Q: The target is a PilZ domain-containing protein: MNSEYRKAPRRRLDFRLEVIDSMTESQVGEILDISATGLKIHSNRPLGIDALFQWRFLMPDTAQPEIVECGIQVIWANPADAGHYTMGVRFIQIGQEMRERLRHWCRQIPL

The starting binder is a nanobody, numbered sequentially: QVQLQESGGGLVQAGGSLRLSCAASGNVFGSYYTGWYRQAPGKEREFVAAILYGGRLSYADSVKGRFTISRDNAKNTVYLQMNSLKPEDTAVYYCASNLLRYWGQGTQVTVSS

The predicted pose of the binder on its target:
Amino acid sequence: MNSEYRKAPRRRLDFRLEVIDSMTESQVGEILDISATGLKIHSNRPLGIDALFQWRFLMPDTAQPEIVECGIQVIWANPADAGHYTMGVRFIQIGQEMRERLRHWCRQIPL
Amino acid sequence: QVQLQESGGGLVQAGGSLRLSCAASGNVFGSYYTGWYRQAPGKEREFVAAILYGGRLSYADSVKGRFTISRDNAKNTVYLQMNSLKPEDTAVYYCASNLLRYWGQGTQVTVSS
Repeated sequence: MNSEYRKAPRRRLDFRLEVIDSMTESQVGEILDISATGLKIHSNRPLGIDALFQWRFLMPDTAQPEIVECGIQVIWANPADAGHYTMGVRFIQIGQEMRERLRHWCRQIPL
Repeated sequence: QVQLQESGGGLVQAGGSLRLSCAASGNVFGSYYTGWYRQAPGKEREFVAAILYGGRLSYADSVKGRFTISRDNAKNTVYLQMNSLKPEDTAVYYCASNLLRYWGQGTQVTVSS
């Protein structure tokens, strides 16, 4: 009960995970950190605030690659280095099993 | 937009080696996930090996130390070197790219005891 209402822990990745747009098949960028509720990504393009996208990425919690499909909303975007951006996105659609696996994985090494 | 073609399968005695190739049409292997999967008769398709974004390699436990995945970006080709083959490695081997968006048609590997 209490953990369901707390701010979801985030976990920084020490390896590279790409994000692909499932509708365009374009590489969006790479994940910097992740939580049960969203992603922070590094990308070479600015996406519009509040824009909605369908993305996919590898689940980080297993040695065997498993793909999660998700709907996301862009919450914020900031310039990073030359021609690149960091962006925060929120999951608006993700499978419940995948969300709970992310929550568990993030709790092990929280930011 | 991407087409994948596997080759190099065949019949081999246990303990032997095979090298599978996956050739791609289009610009796919340098930046995207590329992996090998296999499916034995009557079983679910299972993960074998992958090259992840950034070049990190991942292997199923059942093949670690025996199989090696590699890539030649100039040839748009990913390889699976399979050593010390066992009868339980018998399967159709598939390559996949772009986080499982694109799949080849498969190549049969049969390991006789």

A: All structures and outcomes here are computed, not measured, and may be mistaken.

Q: The binder's Tyr32 touches target Gln27, and its Leu99 nestles among target Glu18, Ile20, Arg56, Phe57, Leu58 and Ile67. Do serine in place of Tyr32 and alanine in place of Leu99 weaken or strengthen binding?

A: They weaken predicted binding, so the starting design remains the reference, our best so far. No reliable pose emerges, but alanine probably underfills that largely hydrophobic patch.

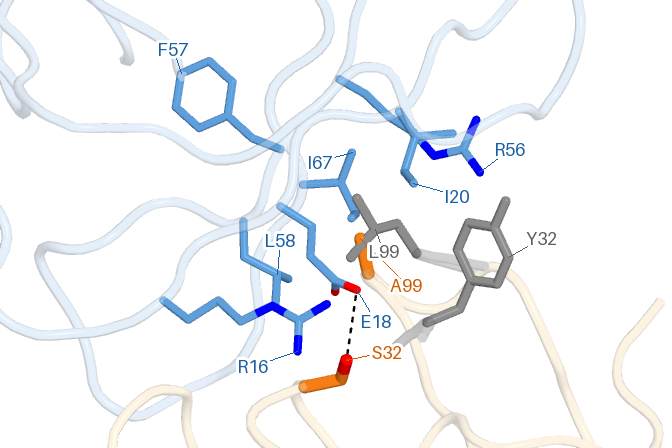
Binder Ala99 and Ser32 (orange) and the old side chains (gray), with target Glu18, Ile20 and Phe57 (blue). Here and below, any dashes link polar atoms that lie close in one sampled model; the text goes by what most predictions agree on, which may be fewer bonds.

Q: Binder Tyr53 lies against target Arg16, Glu18 and Glu30, and Leu100 against target Ile67. Would glycine in place of Tyr53 and phenylalanine in place of Leu100 hurt the grip?

A: Yes, binding is expected to weaken. The pose is uncertain; losing one ring or accommodating the other could be responsible.

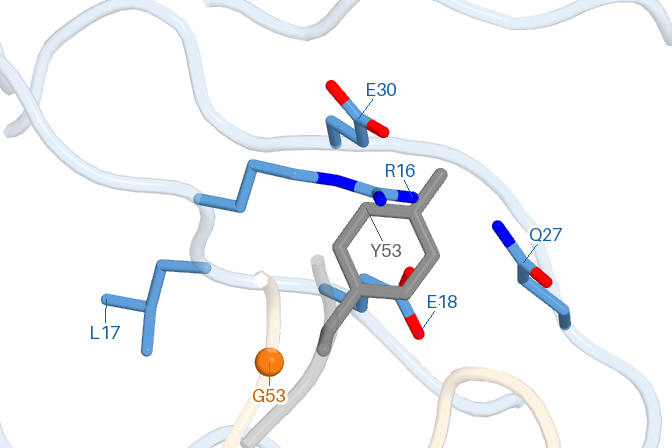
Glycine in place of Tyr53, with target Arg16, Glu18 and Glu30.

Q: Binder Asn98 and Leu99 both make backbone hydrogen bonds to target Arg56. What happens with tyrosine in place of Asn98 and glutamine in place of Leu99?

A: Predicted binding deteriorates sharply, with no dependable pose. Polar glutamine may suit the hydrophobic patch poorly, and tyrosine may crowd the backbone pairing.

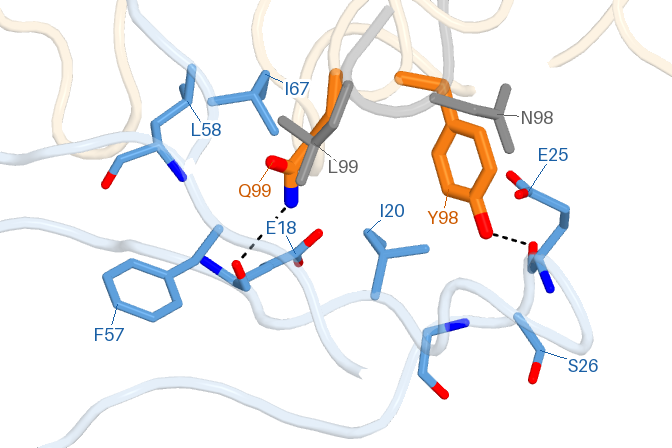
Binder replacements Tyr98 and Gln99, with target Ile20, Phe57 and Ile67.

Q: Binder Ser31 grazes target Glu18 and Gln27, and Tyr32 rests on the latter. Do aspartate in place of Ser31 and glutamine in place of Tyr32 make a better or worse binder?

A: Neither; the mutant is predicted to be comparable, and the reference stays. Target Arg16 gains a salt bridge from Asp31 and a hydrogen bond from Tyr53, perhaps offset by Gln32 hardly reaching the target.

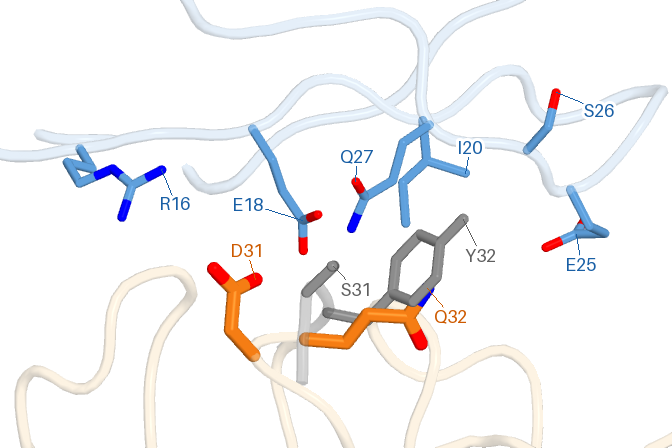
Binder replacements Asp31 and Gln32, with target Arg16, Glu18 and Gln27.

Q: Binder Tyr32 touches target Gln27, while Ser58 hydrogen-bonds to target Ala63's backbone. How do serine in place of Tyr32 and threonine in place of Ser58 rate?

A: They help greatly in the prediction, and this mutant becomes the reference. Ser32 hydrogen-bonds to target Glu18, and Tyr53 to target Glu30. Thr58 keeps the backbone bond and adds packing against target Pro65, plausibly through its extra methyl. Either replacement could drive the gain.

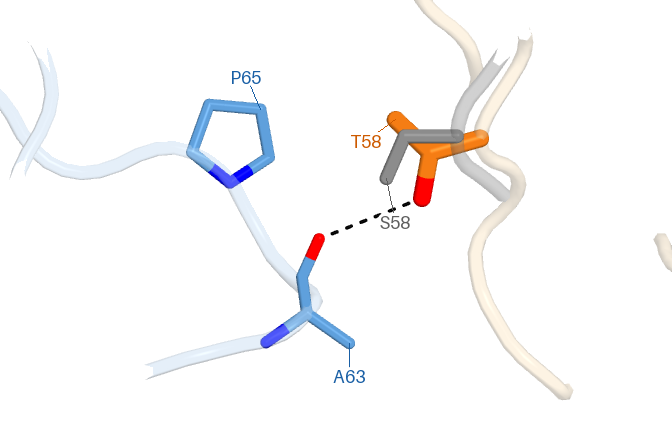
Threonine in place of Ser58, with target Ala63 and Pro65.

Q: Binder Tyr53 now hydrogen-bonds to target Arg16 and Glu30, and Gly54 skims that arginine. What is the effect of glutamine in place of Tyr53 and arginine in place of Gly54?

A: Unfavourable: modelled binding suffers. Gln53 makes neither bond, and Tyr33 loses contact with target Leu58. Arg54 forms a salt bridge with target Glu30 but sits near target Arg16, which probably repels it.

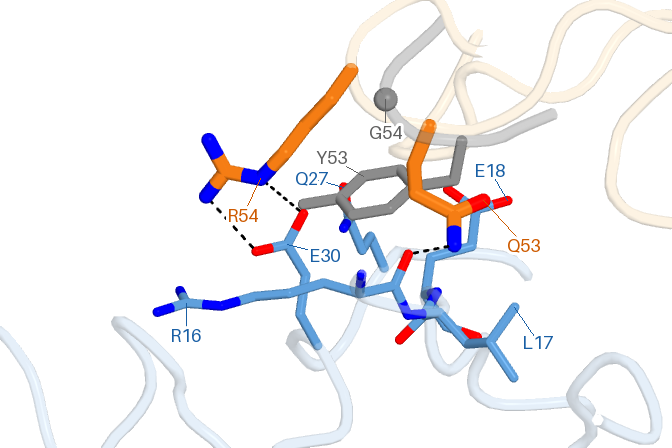
Binder replacements Gln53 and Arg54, with target Arg16 and Glu30.

Q: Binder Leu100 contacts target Ile67, and Arg101 forms a salt bridge with target Glu25. Do valine in place of Leu100 and lysine in place of Arg101 weaken or strengthen binding?

A: They greatly weaken predicted binding, leaving no trustworthy pose. Both keep their chemical class, so reach and shape may matter here.

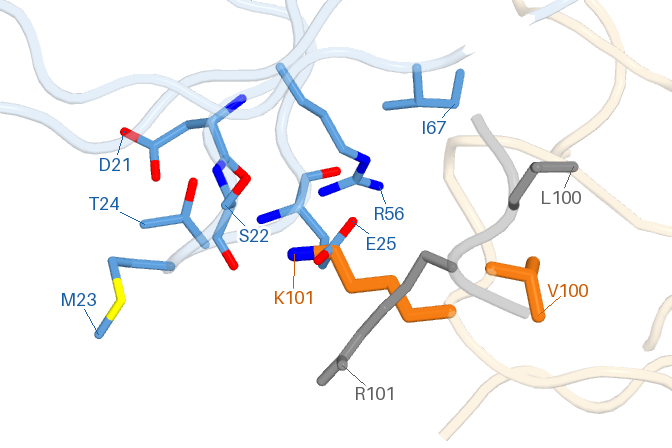
Binder replacements Val100 and Lys101 overlaid on the reference pose, with target Glu25 and Ile67.

Q: Binder Tyr53 bonds to target Arg16 and Glu30, and Thr58 to target Ala63. Would glutamine in place of Tyr53 and isoleucine in place of Thr58 hurt the grip?

A: No, it is predicted to improve, making this the reference. Gln53 hydrogen-bonds to target Glu30 this time, Ile58 trades its hydrogen bond for packing on target Ala63, and Leu52 settles against target Leu58. The added nonpolar contact may explain the gain.

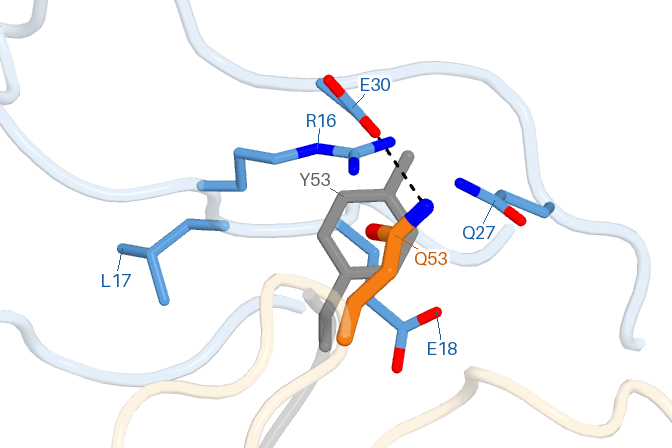
Glutamine in place of Tyr53, with target Glu18 and Glu30.

Q: Binder Ser32 bonds to target Glu18, and Ile58 leans on target Ala63. What happens with threonine in place of Ser32 and valine in place of Ile58?

A: Computed binding falls steeply. The hydrogen bond disappears, Val58 scarcely reaches the alanine, and Leu52 leaves target Leu58. Small changes in shape seem to loosen several contacts together.

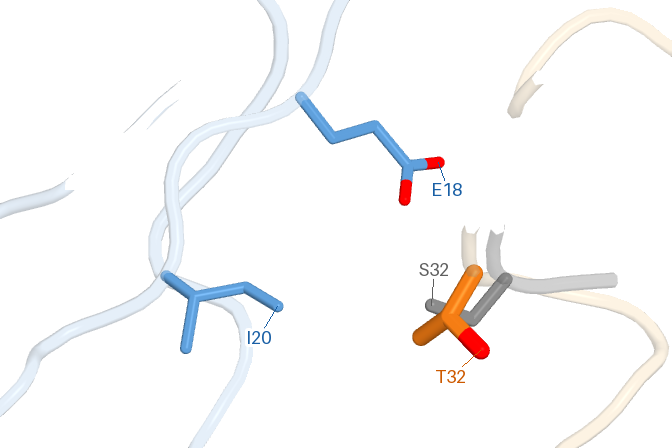
Threonine in place of Ser32, with target Glu18 and Ile20.

Q: Binder Leu52 touches target Phe15 and Leu58, and binder Ile58 touches target Ala63. Do valine in place of Leu52 and serine in place of Ile58 make a better or worse binder?

A: A much worse one, by prediction. Ser58 hydrogen-bonds to target Ala63's backbone, but Val52 misses target Phe15, and Tyr33 loses its backbone bond to target Glu18. The smaller side chains probably sacrifice too much packing.

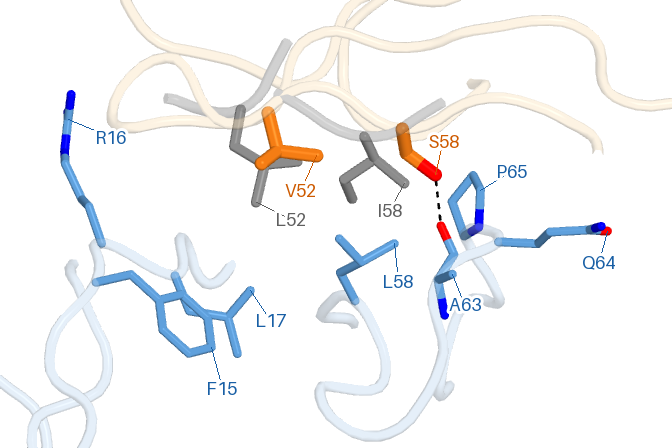
Binder replacements Val52 and Ser58, with target Phe15, Leu58 and Ala63.

Q: Binder Leu99 fills the patch around target Phe57, and Arg101 pairs with target Glu25. Rate alanine in place of Leu99 with leucine in place of Arg101: helps, hurts or neutral?

A: It hurts predicted binding badly. No convincing pose results, but lost hydrophobic bulk and lost charge are both plausible causes.

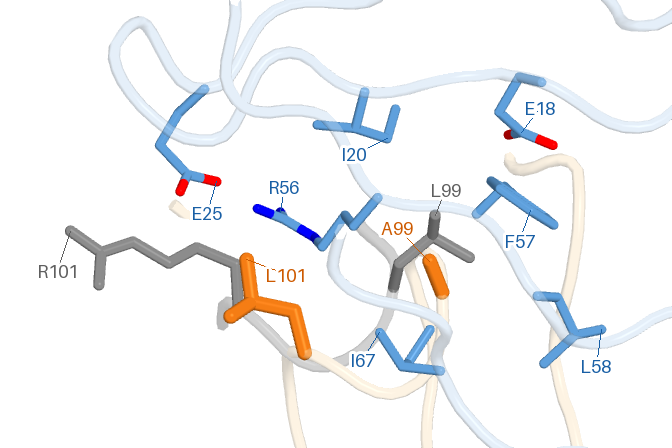
Binder replacements Ala99 and Leu101, with target Ile20, Glu25 and Phe57.

Q: Binder Gln53 bonds to target Glu30, and Arg101 to target Glu25. How would you characterise glycine in place of Gln53 with leucine in place of Arg101?

A: Strongly unfavourable for modelled binding. Gly53 makes a backbone bond to target Arg16, and Leu101 touches target Glu25 and Arg56, apparently too little to replace the bonds to both glutamates. Asn98 also loses its bond to target Arg56, and Leu52 its packing on target Leu58.

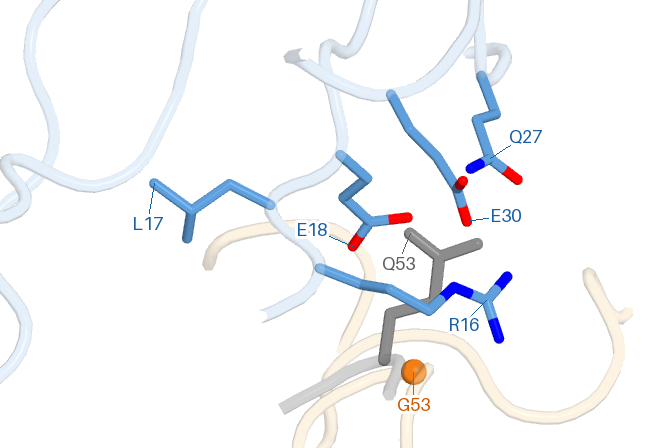
Glycine in place of Gln53, with target Arg16 and Glu30.

Q: Binder Gln53 contacts target Glu18 and Glu30, while Gly54 only brushes target Arg16. What happens with tyrosine in place of Gln53 and serine in place of Gly54?

A: Binding is expected to improve, and this mutant becomes the reference. Tyr53 hydrogen-bonds to target Arg16 and Glu30, Ser54 lies against target Phe15 and Arg16, and binder Phe29 gains contact with target Gln27. Together they probably cover this surface more fully.

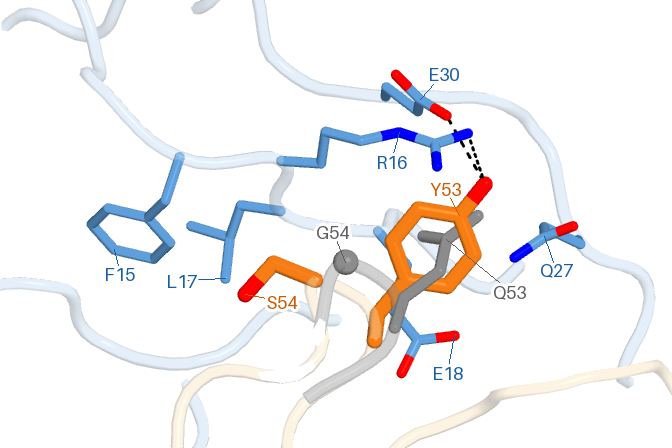
Binder replacements Tyr53 and Ser54, with target Phe15, Arg16 and Glu30.

Q: Binder Leu100 meets target Ile67, and Tyr102 just reaches target Glu25. Do isoleucine in place of Leu100 and valine in place of Tyr102 weaken or strengthen binding?

A: They weaken it severely in the prediction, and the pose is unresolved. Those modest contacts don't explain so large a loss; branching near the backbone might distort the loop.

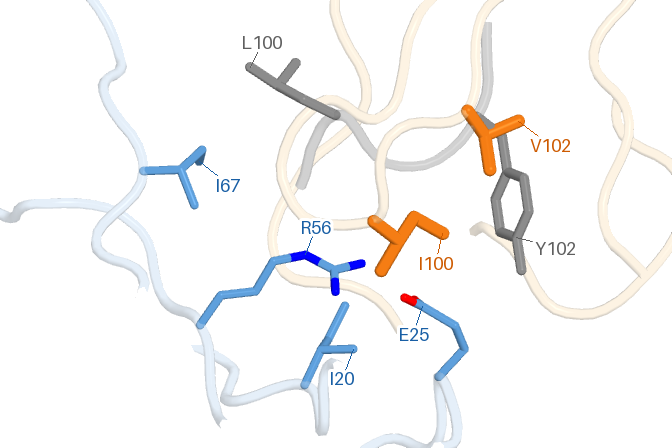
Binder replacements Ile100 and Val102 overlaid on the reference pose, with target Glu25 and Ile67.

Q: Binder Phe29 covers target Ile20, Ser26 and Gln27, and Ser32 bonds to target Glu18. Would tryptophan in place of Phe29 and threonine in place of Ser32 hurt the grip?

A: No, predicted binding holds steady, and the reference stays. Trp29 also reaches target Glu25, while Tyr53 loses its bond to target Arg16. Thr32 keeps the hydrogen bond here, so its fit seems to depend on the surrounding residues.

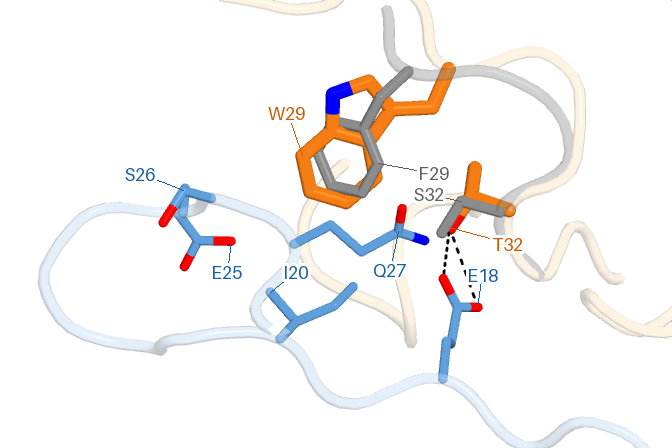
Binder replacements Trp29 and Thr32, with target Glu18, Glu25 and Gln27.

Q: Binder Ser32 and Tyr33 both hydrogen-bond to target Glu18, and Tyr33 rests on target Pro65. Do lysine in place of Ser32 and alanine in place of Tyr33 make a better or worse binder?

A: Far worse, as computed, with no credible pose. Lysine may be too long despite its complementary charge, and alanine has no ring to set against the proline.

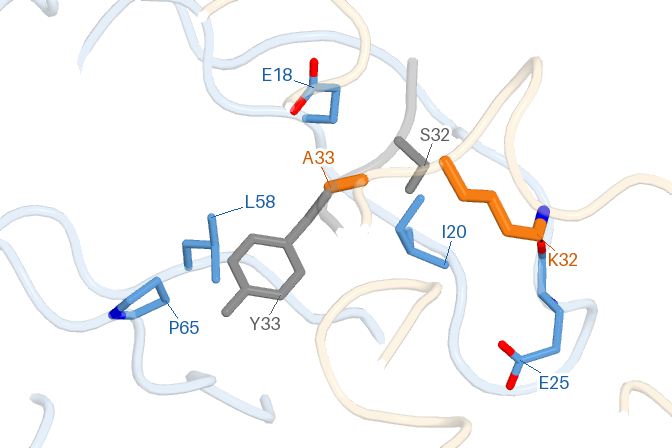
Binder replacements Lys32 and Ala33, with target Glu18 and Pro65.

Q: Binder Ser32 bonds to target Glu18, and Ser54 touches target Phe15 and Arg16. How do tyrosine in place of Ser32 and arginine in place of Ser54 rate?

A: They hurt predicted binding greatly. Tyr32 trades the hydrogen bond for contact with target Gln27, which Phe29 loses. Arg54 pairs with target Glu30 but again approaches target Arg16, whose bond to Tyr53 disappears. Crowding and repulsion probably outweigh new packing by Ile58 on target Pro65 and Leu99 on target Leu58.

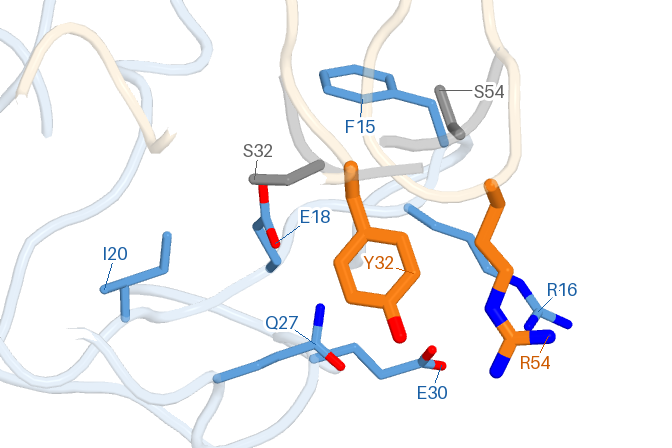
Binder replacements Tyr32 and Arg54, with target Arg16, Gln27 and Glu30.

Q: Which design comes out best?

A: The one with serine in place of Tyr32, serine in place of Gly54 and isoleucine in place of Ser58. Its interface is confidently modelled, and it is predicted to bind far better than the start: QVQLQESGGGLVQAGGSLRLSCAASGNVFGSSYTGWYRQAPGKEREFVAAILYSGRLIYADSVKGRFTISRDNAKNTVYLQMNSLKPEDTAVYYCASNLLRYWGQGTQVTVSS

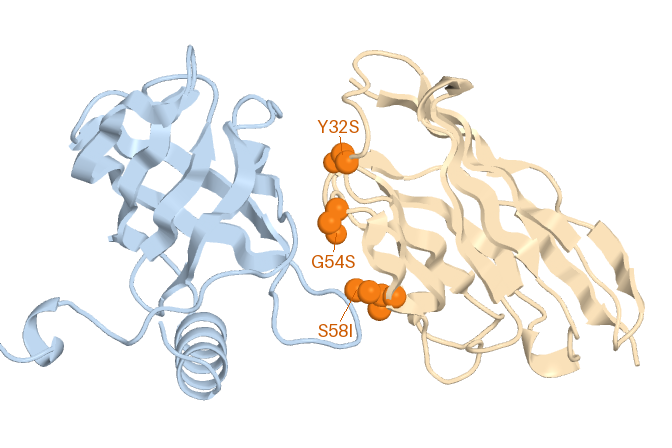
The final complex, with the target pale blue, the binder pale orange and side chains that differ from the start as orange spheres.

Q: What does this target want from a binder?

A: The predictions favour keeping binder Asn98 through Arg101: backbone bonds to target Arg56, leucines on the patch formed by target Ile20, Phe57 and Ile67, and arginine opposite target Glu25. They favour small, polar Ser32 at target Glu18, Tyr53 bridging target Arg16 and Glu30, and small, uncharged Ser54 beside them.

Further packing comes from binder Phe29 on target Ile20 and Gln27, Tyr33 and Phe47 on target Pro65, and Leu52 on target Leu58. Isoleucine appears preferable at binder position 58, though the final contacts don't show why.

The predictions argue against arginine at binder position 54, glycine at 53, long or bulky residues at 32, and smaller or polar residues at 99. Because the replacements come in pairs, each single-position preference remains an inference.